How do you grip a protein surface where greasy patches lie right beside charges of both signs? That was the problem posed by this target, a bacterial DUF3024 domain-containing protein. Its site mixed aromatic rings and prolines with arginines, acidic side chains and exposed loop backbone.

The target sequence was: MALSEFERKRVEKVMEAFMERRRPPAHVRDRLDFVWRLEGQSVSLYEVRPLMDDASRIVENPVFKATFVRKSGRWKLYWQRADLKWHGYDPHPELASLEDVLQVVEKDEYACFFG

The starting minibinder was: QDKKKKKKQTFQYFKKKFKEYLKKNKKIKKKLKELKKKNGKNKKKLKFLLKTLKDKKKNFNTKFQWLFEAVIKLLKE

Predicted starting complex, target first:
């Protein structure tokens, strides 16, 4: 079920380019940053920041999850709703590539990913 | 000296983020008005937008409050 070596390296290349565009300047990163992960066939992005009430506690707030579907070769796009569960992103539930996923997330037409 | 410069740049960053957040909320309100002008084609999009606005009401104070507090903290530092 995991991605192949070639698939993983492609994901890394795409996400590293995205991170270069998305990460705040270095001097901001102790207050706001982003991290991404590849777990199995899912790529996820998190906003990293201290809690409002306790700056010593760091939280990761989900931004999106995209799961590669091997049968179709496509990516299912999820967002986290107020119930803290992953839900399909109805405007674009599935996209042809991770690059397409990132375009949809960056556009954030309904303010679901970056608030 | 470098500490002061970085603090000023960090303040400007969060001030910009706060302004961007406010502009985004105005854009979403405009989208709501446009989708309510019924042509039948917009019902699915309108339902999704209303769902997201319900969620945002539950979470809005947290994100808005955090950005506001970040700006205020930097002014006091």
């Amino acid at each position: 079920m995991a991605l192949s070596e070639f698939e993983r390296k492609r994901v890394e290349k795409v996400m590293e380019a995205f991170m270069e565009r998305r990460r705040p300047p270095a001097h901001v990163r102790d207050r706001l940053d982003f991290v991404w992960r590849l777990e199995g066939q899912s790529v996820s992005l998190y906003e990293v920041r201290p809690l409002m009430d306790d700056a010593s506690r760091i939280v990761e707030n989900p931004v999106f999850k995209a799961t590669f579907v091997r049968k179709s070769g496509r990516w299912k796009l999820y967002w986290q709703r107020a119930d803290l569960k992953w839900h399909g992103y109805d405007p674009h539930p599935e996209l042809a590539s991770l690059e397409d996923v990132l375009q949809v997330v960056e556009k954030d037409e309904y303010a679901c990913f970056f608030g | 000296q470098d500490k002061k410069k970085k603090k000023k740049q960090t303040f400007q960053y969060f001030k910009k983020k706060f302004k961007e957040y406010l502009k985004k909320n105005k854009k979403i309100k405009k989208k709501l008005k446009e989708l309510k002008k019924k042509n039948g084609k917009n019902k699915k999009k309108l339902k999704f937008l209303l769902k997201t606005l319900k969620d945002k009401k539950k979470n809005f104070n947290t994100k808005f409050q955090w950005l506001f507090e970040a700006v205020i903290k930097l002014l006091k530092e």

All structures and all effects on binding here came from computation, not experiment. Each candidate was built on the best design so far, the reference, and compared with it. Mutated residues always belong to the binder, and the partners they touch to the target.

The binder began with two helices against the site. The first ran from the target's Pro24, His27 and Val28 across to Tyr110 and Ala111. The second lay over Trp79, Arg81 and Cys112 and reached on to Leu32 and Met52.

We begin with Lys24→Phe/Lys56→Leu. Lys24 had formed a salt bridge with Asp108 and touched Ala111, while Lys56 had hydrogen-bonded to the Ala111 backbone. The candidate ranked about level with the reference, which stayed in place. The phenylalanine lay against Ala111 and Gly115, and the leucine against Cys112. Either those polar bonds were worth little, or the new nonpolar contacts made up for them.

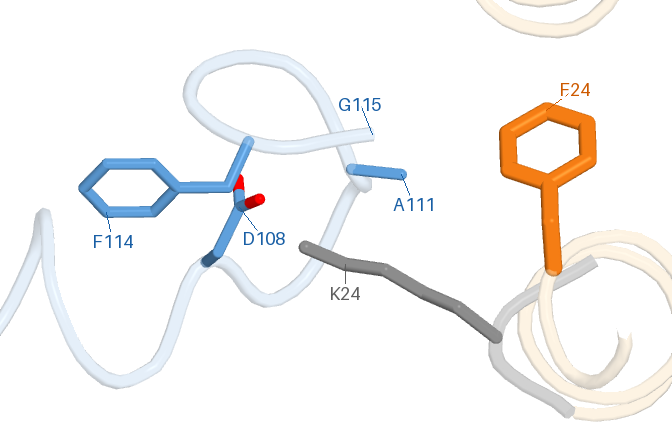
Lys24→Phe near the target's Asp108, Ala111, Phe114 and Gly115, with the old side chain gray, the new one orange and target residues blue. In every panel, a dashed line is a polar contact in that particular model; the text goes by what most predictions agree on, which may be fewer bonds.

Next came Tyr13→Phe/Lys63→Leu. Tyr13 had rested on Pro24, Pro25 and Val28, and Lys63 had paired with Glu47. The modelled interaction got much weaker. Phenylalanine kept the tyrosine's contacts, whereas leucine only grazed Glu47 and Phe114. The lost salt bridge was the more visible suspect, though the missing hydroxyl could also have mattered.

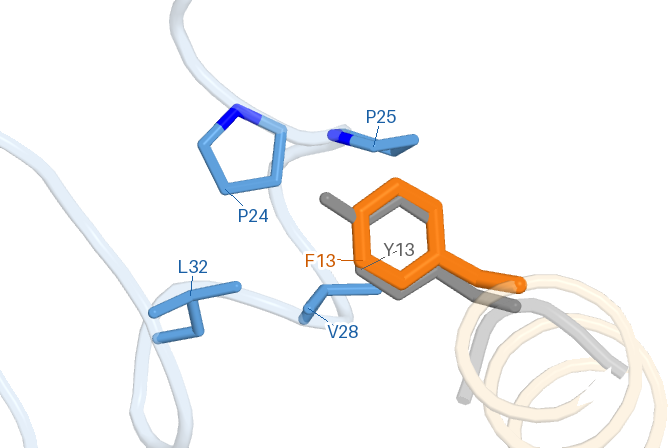
Tyr13→Phe beside the target's Pro24, Pro25, Val28 and Leu32.

In Lys45→Arg/Leu74→Gln, the lysine had only skimmed Tyr110, and the leucine had leaned on Arg31. This candidate ranked worse. Arginine reached Pro91 and hydrogen-bonded to its backbone, but glutamine all but let go of Arg31. An arginine's stem offers a nonpolar surface, which leucine may have covered better.

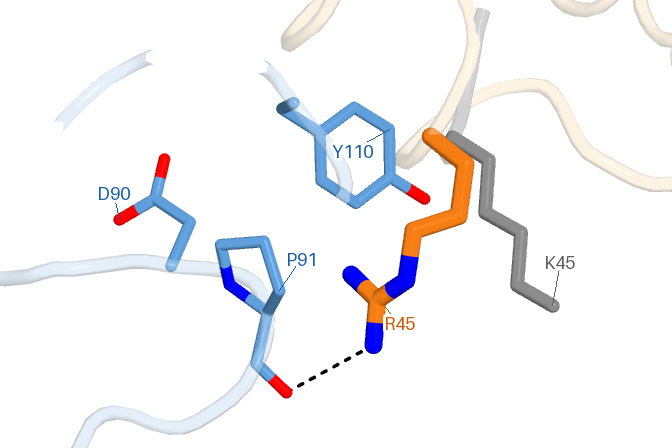
Lys45→Arg near the target's Asp90, Pro91 and Tyr110.

Tyr13→Met/Leu74→Lys replaced both the ring on the Pro24, Pro25 and Val28 patch and the leucine against Arg31. The ranking was far worse, and the binder could not be placed reliably. With no contacts to read, we could only infer that a flexible chain was a poor substitute for a flat ring, or that lysine was unwelcome beside a positive arginine.

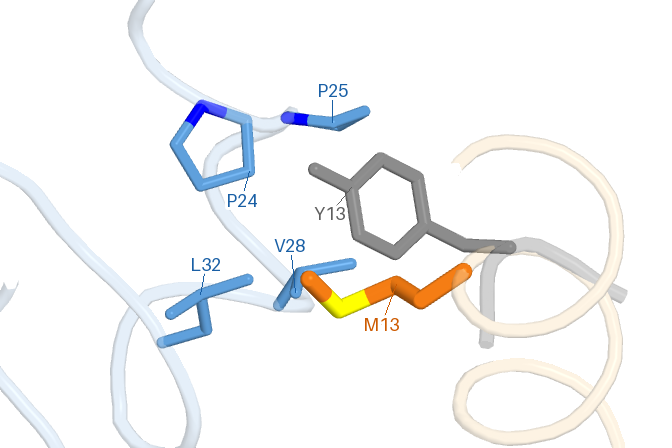
Tyr13→Met, laid onto the reference pose, with the target's Pro24, Pro25, Val28 and Leu32.

Trp66→Phe/Ala70→Thr concerned the far end of the second helix. Trp66 had touched Leu32, Arg49 and Met52, while Ala70 had no consistent partner. The modelled interaction got stronger, and this candidate became the reference, with both mutations carried forward. Phenylalanine kept Leu32 and Arg49 but gave up Met52, and threonine made no firm contact. Perhaps the smaller ring fitted more comfortably, but the contacts did not explain the gain, and neither mutation was tested alone.

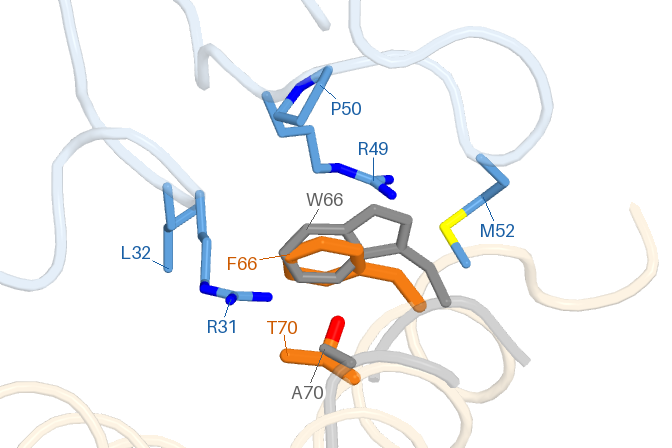
Trp66→Phe/Ala70→Thr among the target's Arg31, Leu32, Arg49, Pro50 and Met52.

Then came Thr10→Arg/Leu74→Ser. Thr10 had hydrogen-bonded to the His27 backbone, and Leu74 still lay against Arg31. The result ranked far worse, with no trustworthy model of the complex. Arginine would have brought bulk and positive charge near the target's Arg31, while serine would have offered that residue little cover.

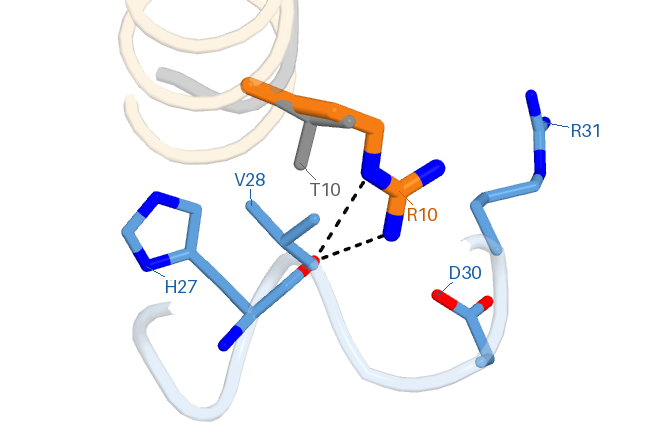
Thr10→Arg near the target's His27, Val28, Asp30 and Arg31.

Gln9→Ala/Lys24→Gln altered a contact with His27 and the salt bridge to Asp108. The modelled interaction was essentially unchanged, and the reference stood. Alanine still touched His27, and glutamine hydrogen-bonded to Asp108 while staying against Ala111. A neutral polar group apparently served about as well as a charge at position 24.

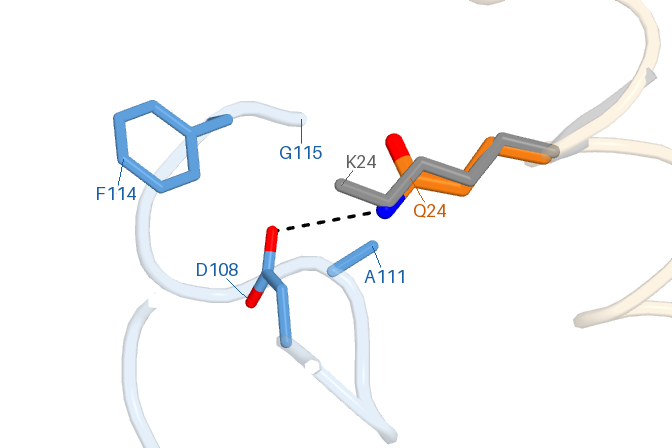
Lys24→Gln beside the target's Asp108, Ala111, Phe114 and Gly115.

Consider Phe14→Trp/Lys45→Ala. Phe14 had nestled among Val28, Arg31 and Leu32, whereas Lys45 had only brushed Tyr110. This one ranked far worse and yielded no dependable pose. The larger indole may have overfilled the space around Phe14, although shortening Lys45 could have contributed.

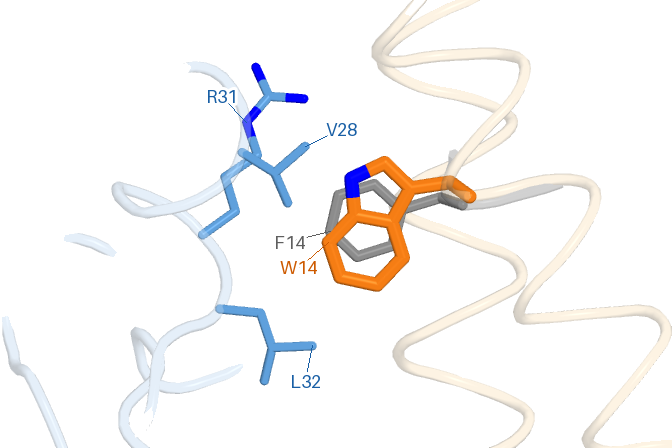
Phe14→Trp with the target's Val28, Arg31 and Leu32.

Thr10→Glu/Lys45→Tyr again changed the hydrogen bond to the His27 backbone and the glancing contact with Tyr110. The modelled interaction became much weaker. Glutamate touched His27 and formed a salt bridge with Arg31, but lacked the backbone bond and sat near the like-charged Asp30. Tyrosine hydrogen-bonded to Tyr110, while the binder's Phe48 lost touch with Trp79. The new polar bonds may have come at the cost of charge repulsion and disturbed packing.

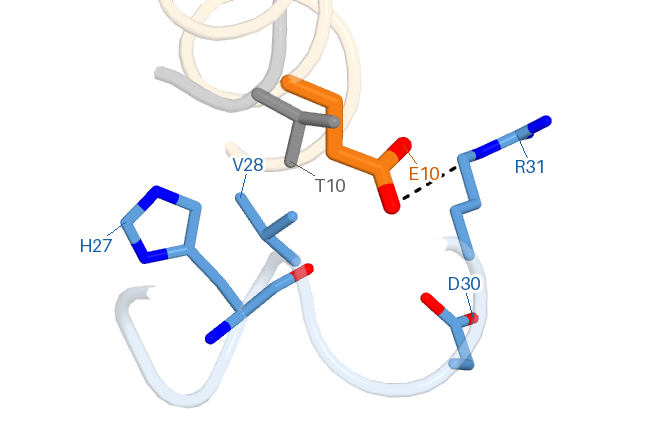
Thr10→Glu among the target's His27, Val28, Asp30 and Arg31.

Two aromatics changed in Tyr21→Trp/Phe48→Leu. Tyr21 had touched Gly115, and Phe48 had been surrounded by Trp79, Tyr89, Asp90, Pro91, Tyr110 and Cys112. The candidate ranked far worse. Tryptophan hardly reached Gly115, and leucine no longer met Tyr89 or Asp90. Elsewhere the binder's Thr10 lost its bond to His27. A plausible reading is that leucine underfilled an aromatic pocket, though its partner mutation could not be excluded.

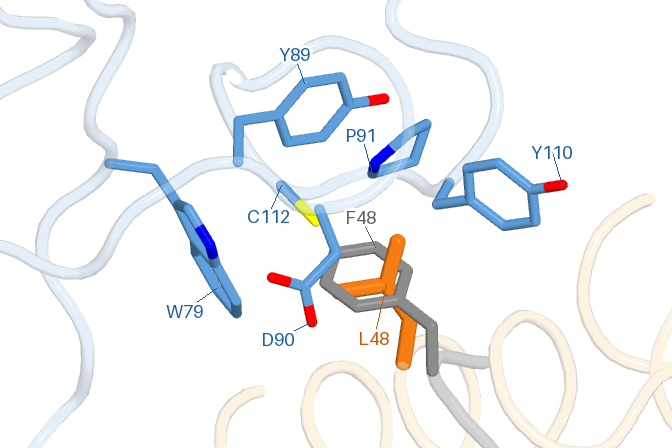
Phe48→Leu amid the target's Trp79, Tyr89, Asp90, Pro91, Tyr110 and Cys112.

Lys6→Ala/Lys24→Gln involved a lysine lying against His27 and the one paired with Asp108. The ranking hardly moved, so the reference was kept. Alanine retained only a faint contact with His27, and glutamine again hydrogen-bonded to Asp108 and touched Ala111. Neither charge seemed to contribute much.

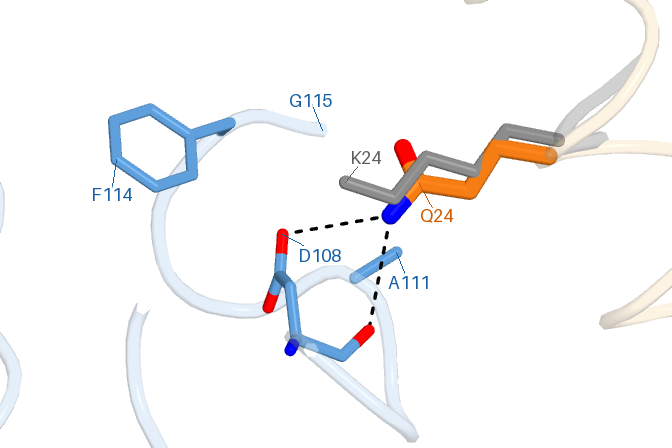
Lys24→Gln near the target's Asp108, Ala111, Phe114 and Gly115.

With Ile28→Gln/Lys45→Arg, the old isoleucine had covered Tyr110 and Ala111, and the lysine had been at the edge of Tyr110. The modelled interaction got weaker. Glutamine kept both contacts and added a hydrogen bond to the Glu109 backbone, arginine only skimmed Tyr110, and the binder's Lys31 came away from that ring. Putting an amide on a nonpolar patch may have been costly. However, Lys45→Arg had now appeared in two poorer candidates and might itself have been responsible.

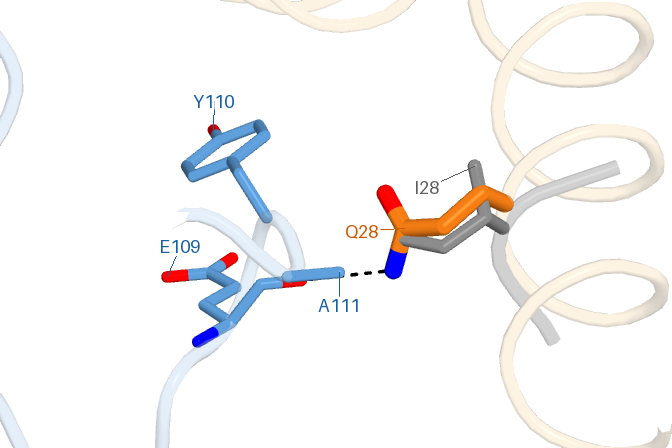
Ile28→Gln against the target's Glu109, Tyr110 and Ala111.

Thr10→Gln/Lys45→Trp enlarged both the residue bonded to the His27 backbone and the one skimming Tyr110. It ranked far worse. Yet glutamine preserved the backbone bond and added hydrogen bonds to Asp30 and Arg31, while tryptophan settled on Pro91 and Tyr110. The binder's Tyr21, Lys24 and Lys31 each lost a contact, so the larger groups may have shifted the first helix. Extra local contacts were no guarantee of a better ranking.

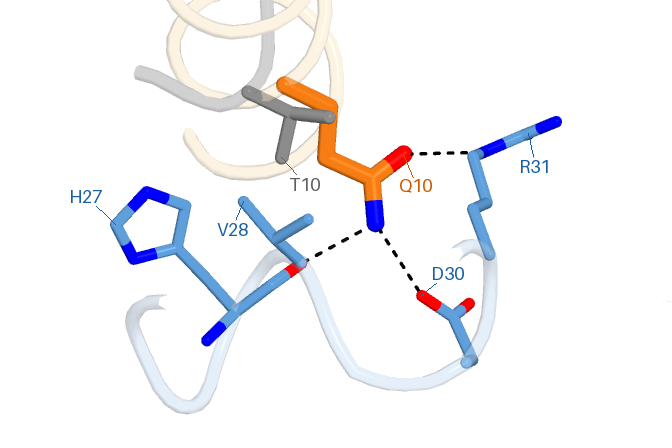
Thr10→Gln with the target's His27, Val28, Asp30 and Arg31.

In Thr52→Pro/Lys63→Tyr, the threonine had sat on Trp79 and Cys112. In this reference, the lysine had both paired with Glu47 and hydrogen-bonded to the Phe114 backbone. The modelled interaction weakened sharply. Proline kept the threonine's partners, and tyrosine lay against Glu47, Phe114 and Gly115 without those polar bonds. The binder's Lys56 also lost Ala111. Proline may have distorted the helix, and for a second time, removing Lys63 accompanied a large drop.

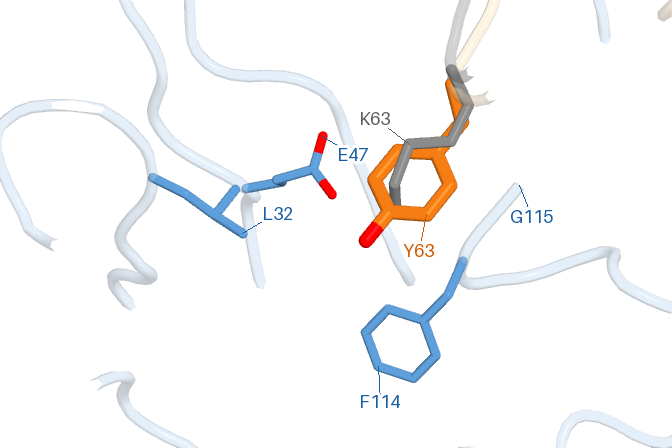
Lys63→Tyr near the target's Leu32, Glu47, Phe114 and Gly115.

Phe14→Tyr/Asn59→Asp made two chemically modest changes, to the ring among Val28, Arg31 and Leu32 and to an amide touching Ala82. The candidate ranked far worse, and its placement was uncertain. The hydroxyl may have found neither room nor a partner in that largely nonpolar recess, though the new negative charge was another possible cause.

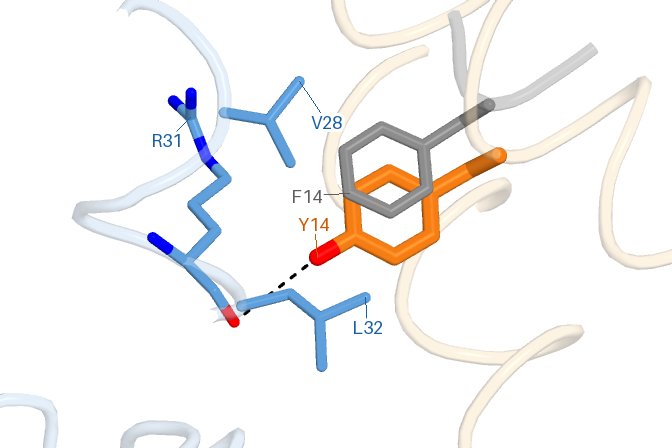
Phe14→Tyr beside the target's Val28, Arg31 and Leu32.

Lys47→Asp/Asp55→Lys reversed two charges on the second helix. Lys47 had no regular target contact. Asp55 had lain against Arg81 and Ala82, with a salt bridge to the former and a hydrogen bond to the backbone of the latter. This candidate ranked better and became the reference, so both mutations were carried forward.

The new lysine stretched along Trp79 and Arg81 and hydrogen-bonded to the Gln80 backbone, while the aspartate stayed clear of the target. Elsewhere, the binder's Lys17 gained the target's Leu32, the binder's own Leu32 gained Tyr110, and Lys24 lost its salt bridge to Asp108. Lysine's long carbon chain and backbone bond may have outweighed the ion pair that aspartate had made, although the credit belonged to the two mutations together.

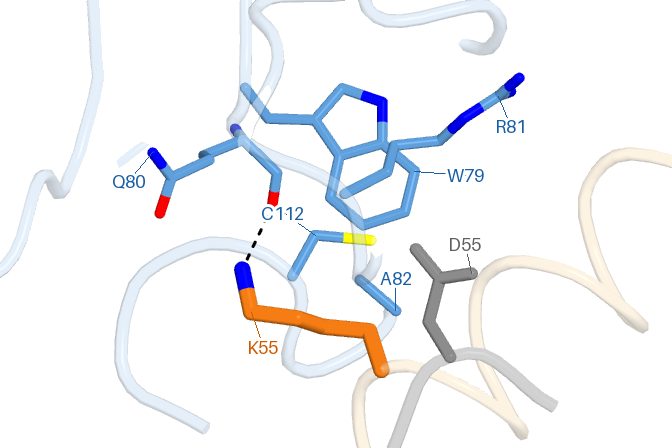
Asp55→Lys among the target's Trp79, Gln80, Arg81, Ala82 and Cys112.

Thr10→Gln/Tyr21→Leu followed. Thr10 still held the His27 backbone, while Tyr21 by now only grazed Gly115. The modelled interaction got weaker. Glutamine again added bonds to Asp30 and Arg31, and leucine found no lasting partner. The binder's Lys17 lost the target's Leu32, and its Ile28 lost Tyr110. As before, a longer side chain at position 10 may have unsettled the first helix, though the loss of the tyrosine ring could also have done so.

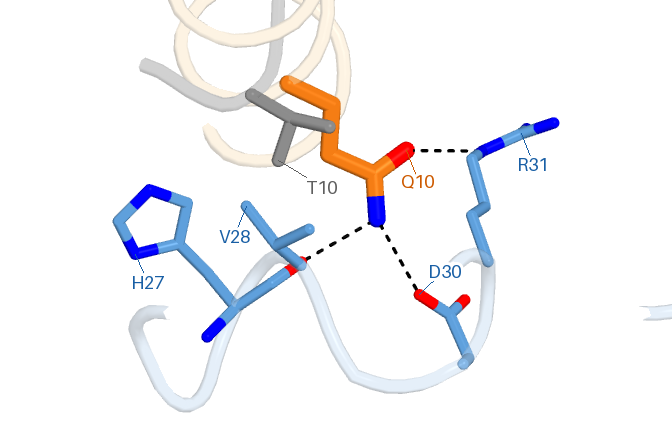
Thr10→Gln near the target's His27, Val28, Asp30 and Arg31.

For Phe14→Tyr/Lys56→Pro, the phenylalanine had occupied its recess by Val28, Arg31 and Leu32, and the lysine had touched Gly115 and hydrogen-bonded to its backbone. The ranking was far worse, and no convincing complex emerged. Proline could have broken the helix, but every candidate that enlarged Phe14 had lost its pose, which suggested a tight fit there.

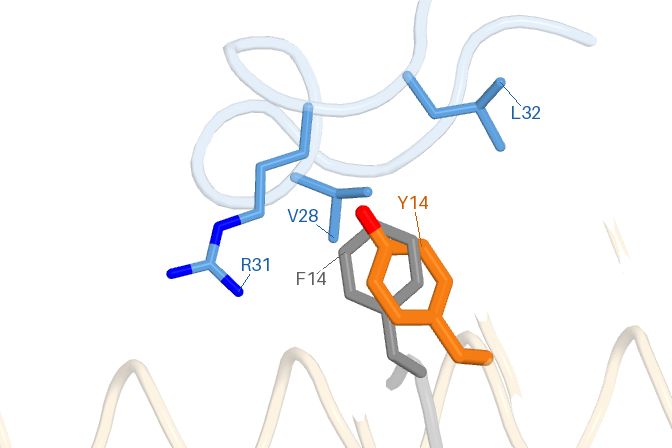
Phe14→Tyr with the target's Val28, Arg31 and Leu32.

Lys51→Trp/Thr70→Arg changed a lysine that had lain against Arg81 despite their like charges, and a threonine in slight contact with Arg31 and Met52. This candidate ranked far worse, with no reliable binding pose. Tryptophan may have been too bulky, or the new arginine may have been crowded and repelled by the target's Arg31.

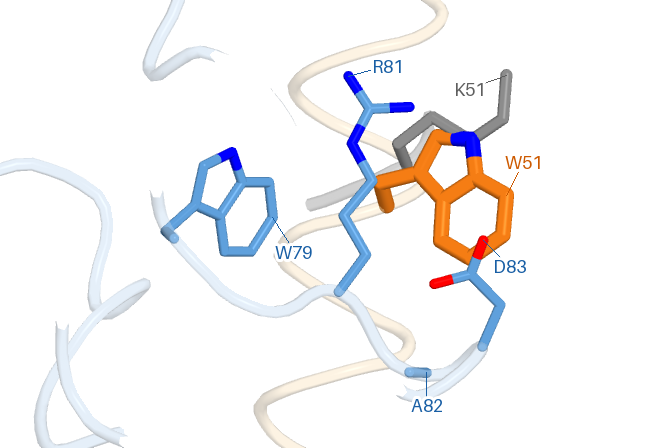
Lys51→Trp near the target's Trp79, Arg81, Ala82 and Asp83.

The best design overall was therefore the one carrying Lys47→Asp/Asp55→Lys/Trp66→Phe/Ala70→Thr. It ranked better than the starting binder, and its interface was predicted with confidence.

Its sequence was: QDKKKKKKQTFQYFKKKFKEYLKKNKKIKKKLKELKKKNGKNKKKLDFLLKTLKKKKKNFNTKFQFLFETVIKLLKE

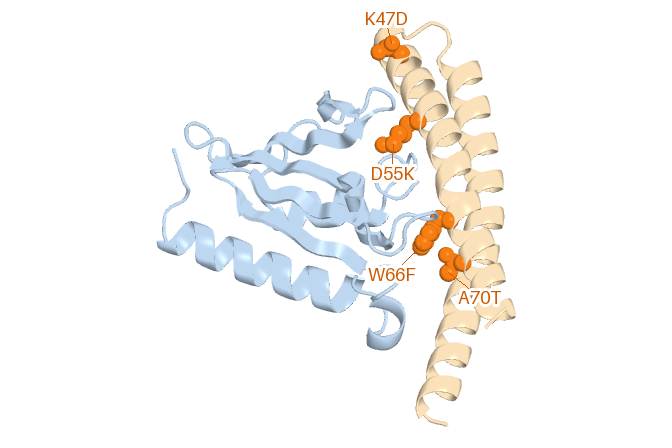
The whole final complex, with the target pale blue, the binder pale orange and side chains that differ from the start shown as orange spheres.

So what did this target want? Because mutations always came in pairs, these remain inferences, but the predictions favored a set of closely fitted aromatic rings. The binder's Phe14 sat among the target's Val28, Arg31 and Leu32, with Tyr13 on the neighboring prolines. Phe48 filled the pocket around Trp79, Tyr89 and Tyr110, and Phe66 lay on Leu32 and Arg49. Aliphatic side chains completed the cover, with Ile28 on Tyr110 and Ala111 and Leu74 on Arg31.

Among the binder's polar residues, the predictions favored those that reached the target's backbone: a compact Thr10 at His27, Lys63 at Phe114, and Lys55 at Gln80, the last having arrived together with Asp47. Positions 6, 9 and 24 tolerated the substitutions tried. Lys45 and Tyr21 were best left alone despite their slight contacts, since every candidate that changed either ranked worse.

The predictions argued against anything larger than phenylalanine at position 14, longer side chains at 10, polar residues at 74, a smaller side chain at 48, prolines in the second helix, and new positive charge near the target's Arg31. Above all, they favored preserving the fit of both helices over collecting extra hydrogen bonds and salt bridges.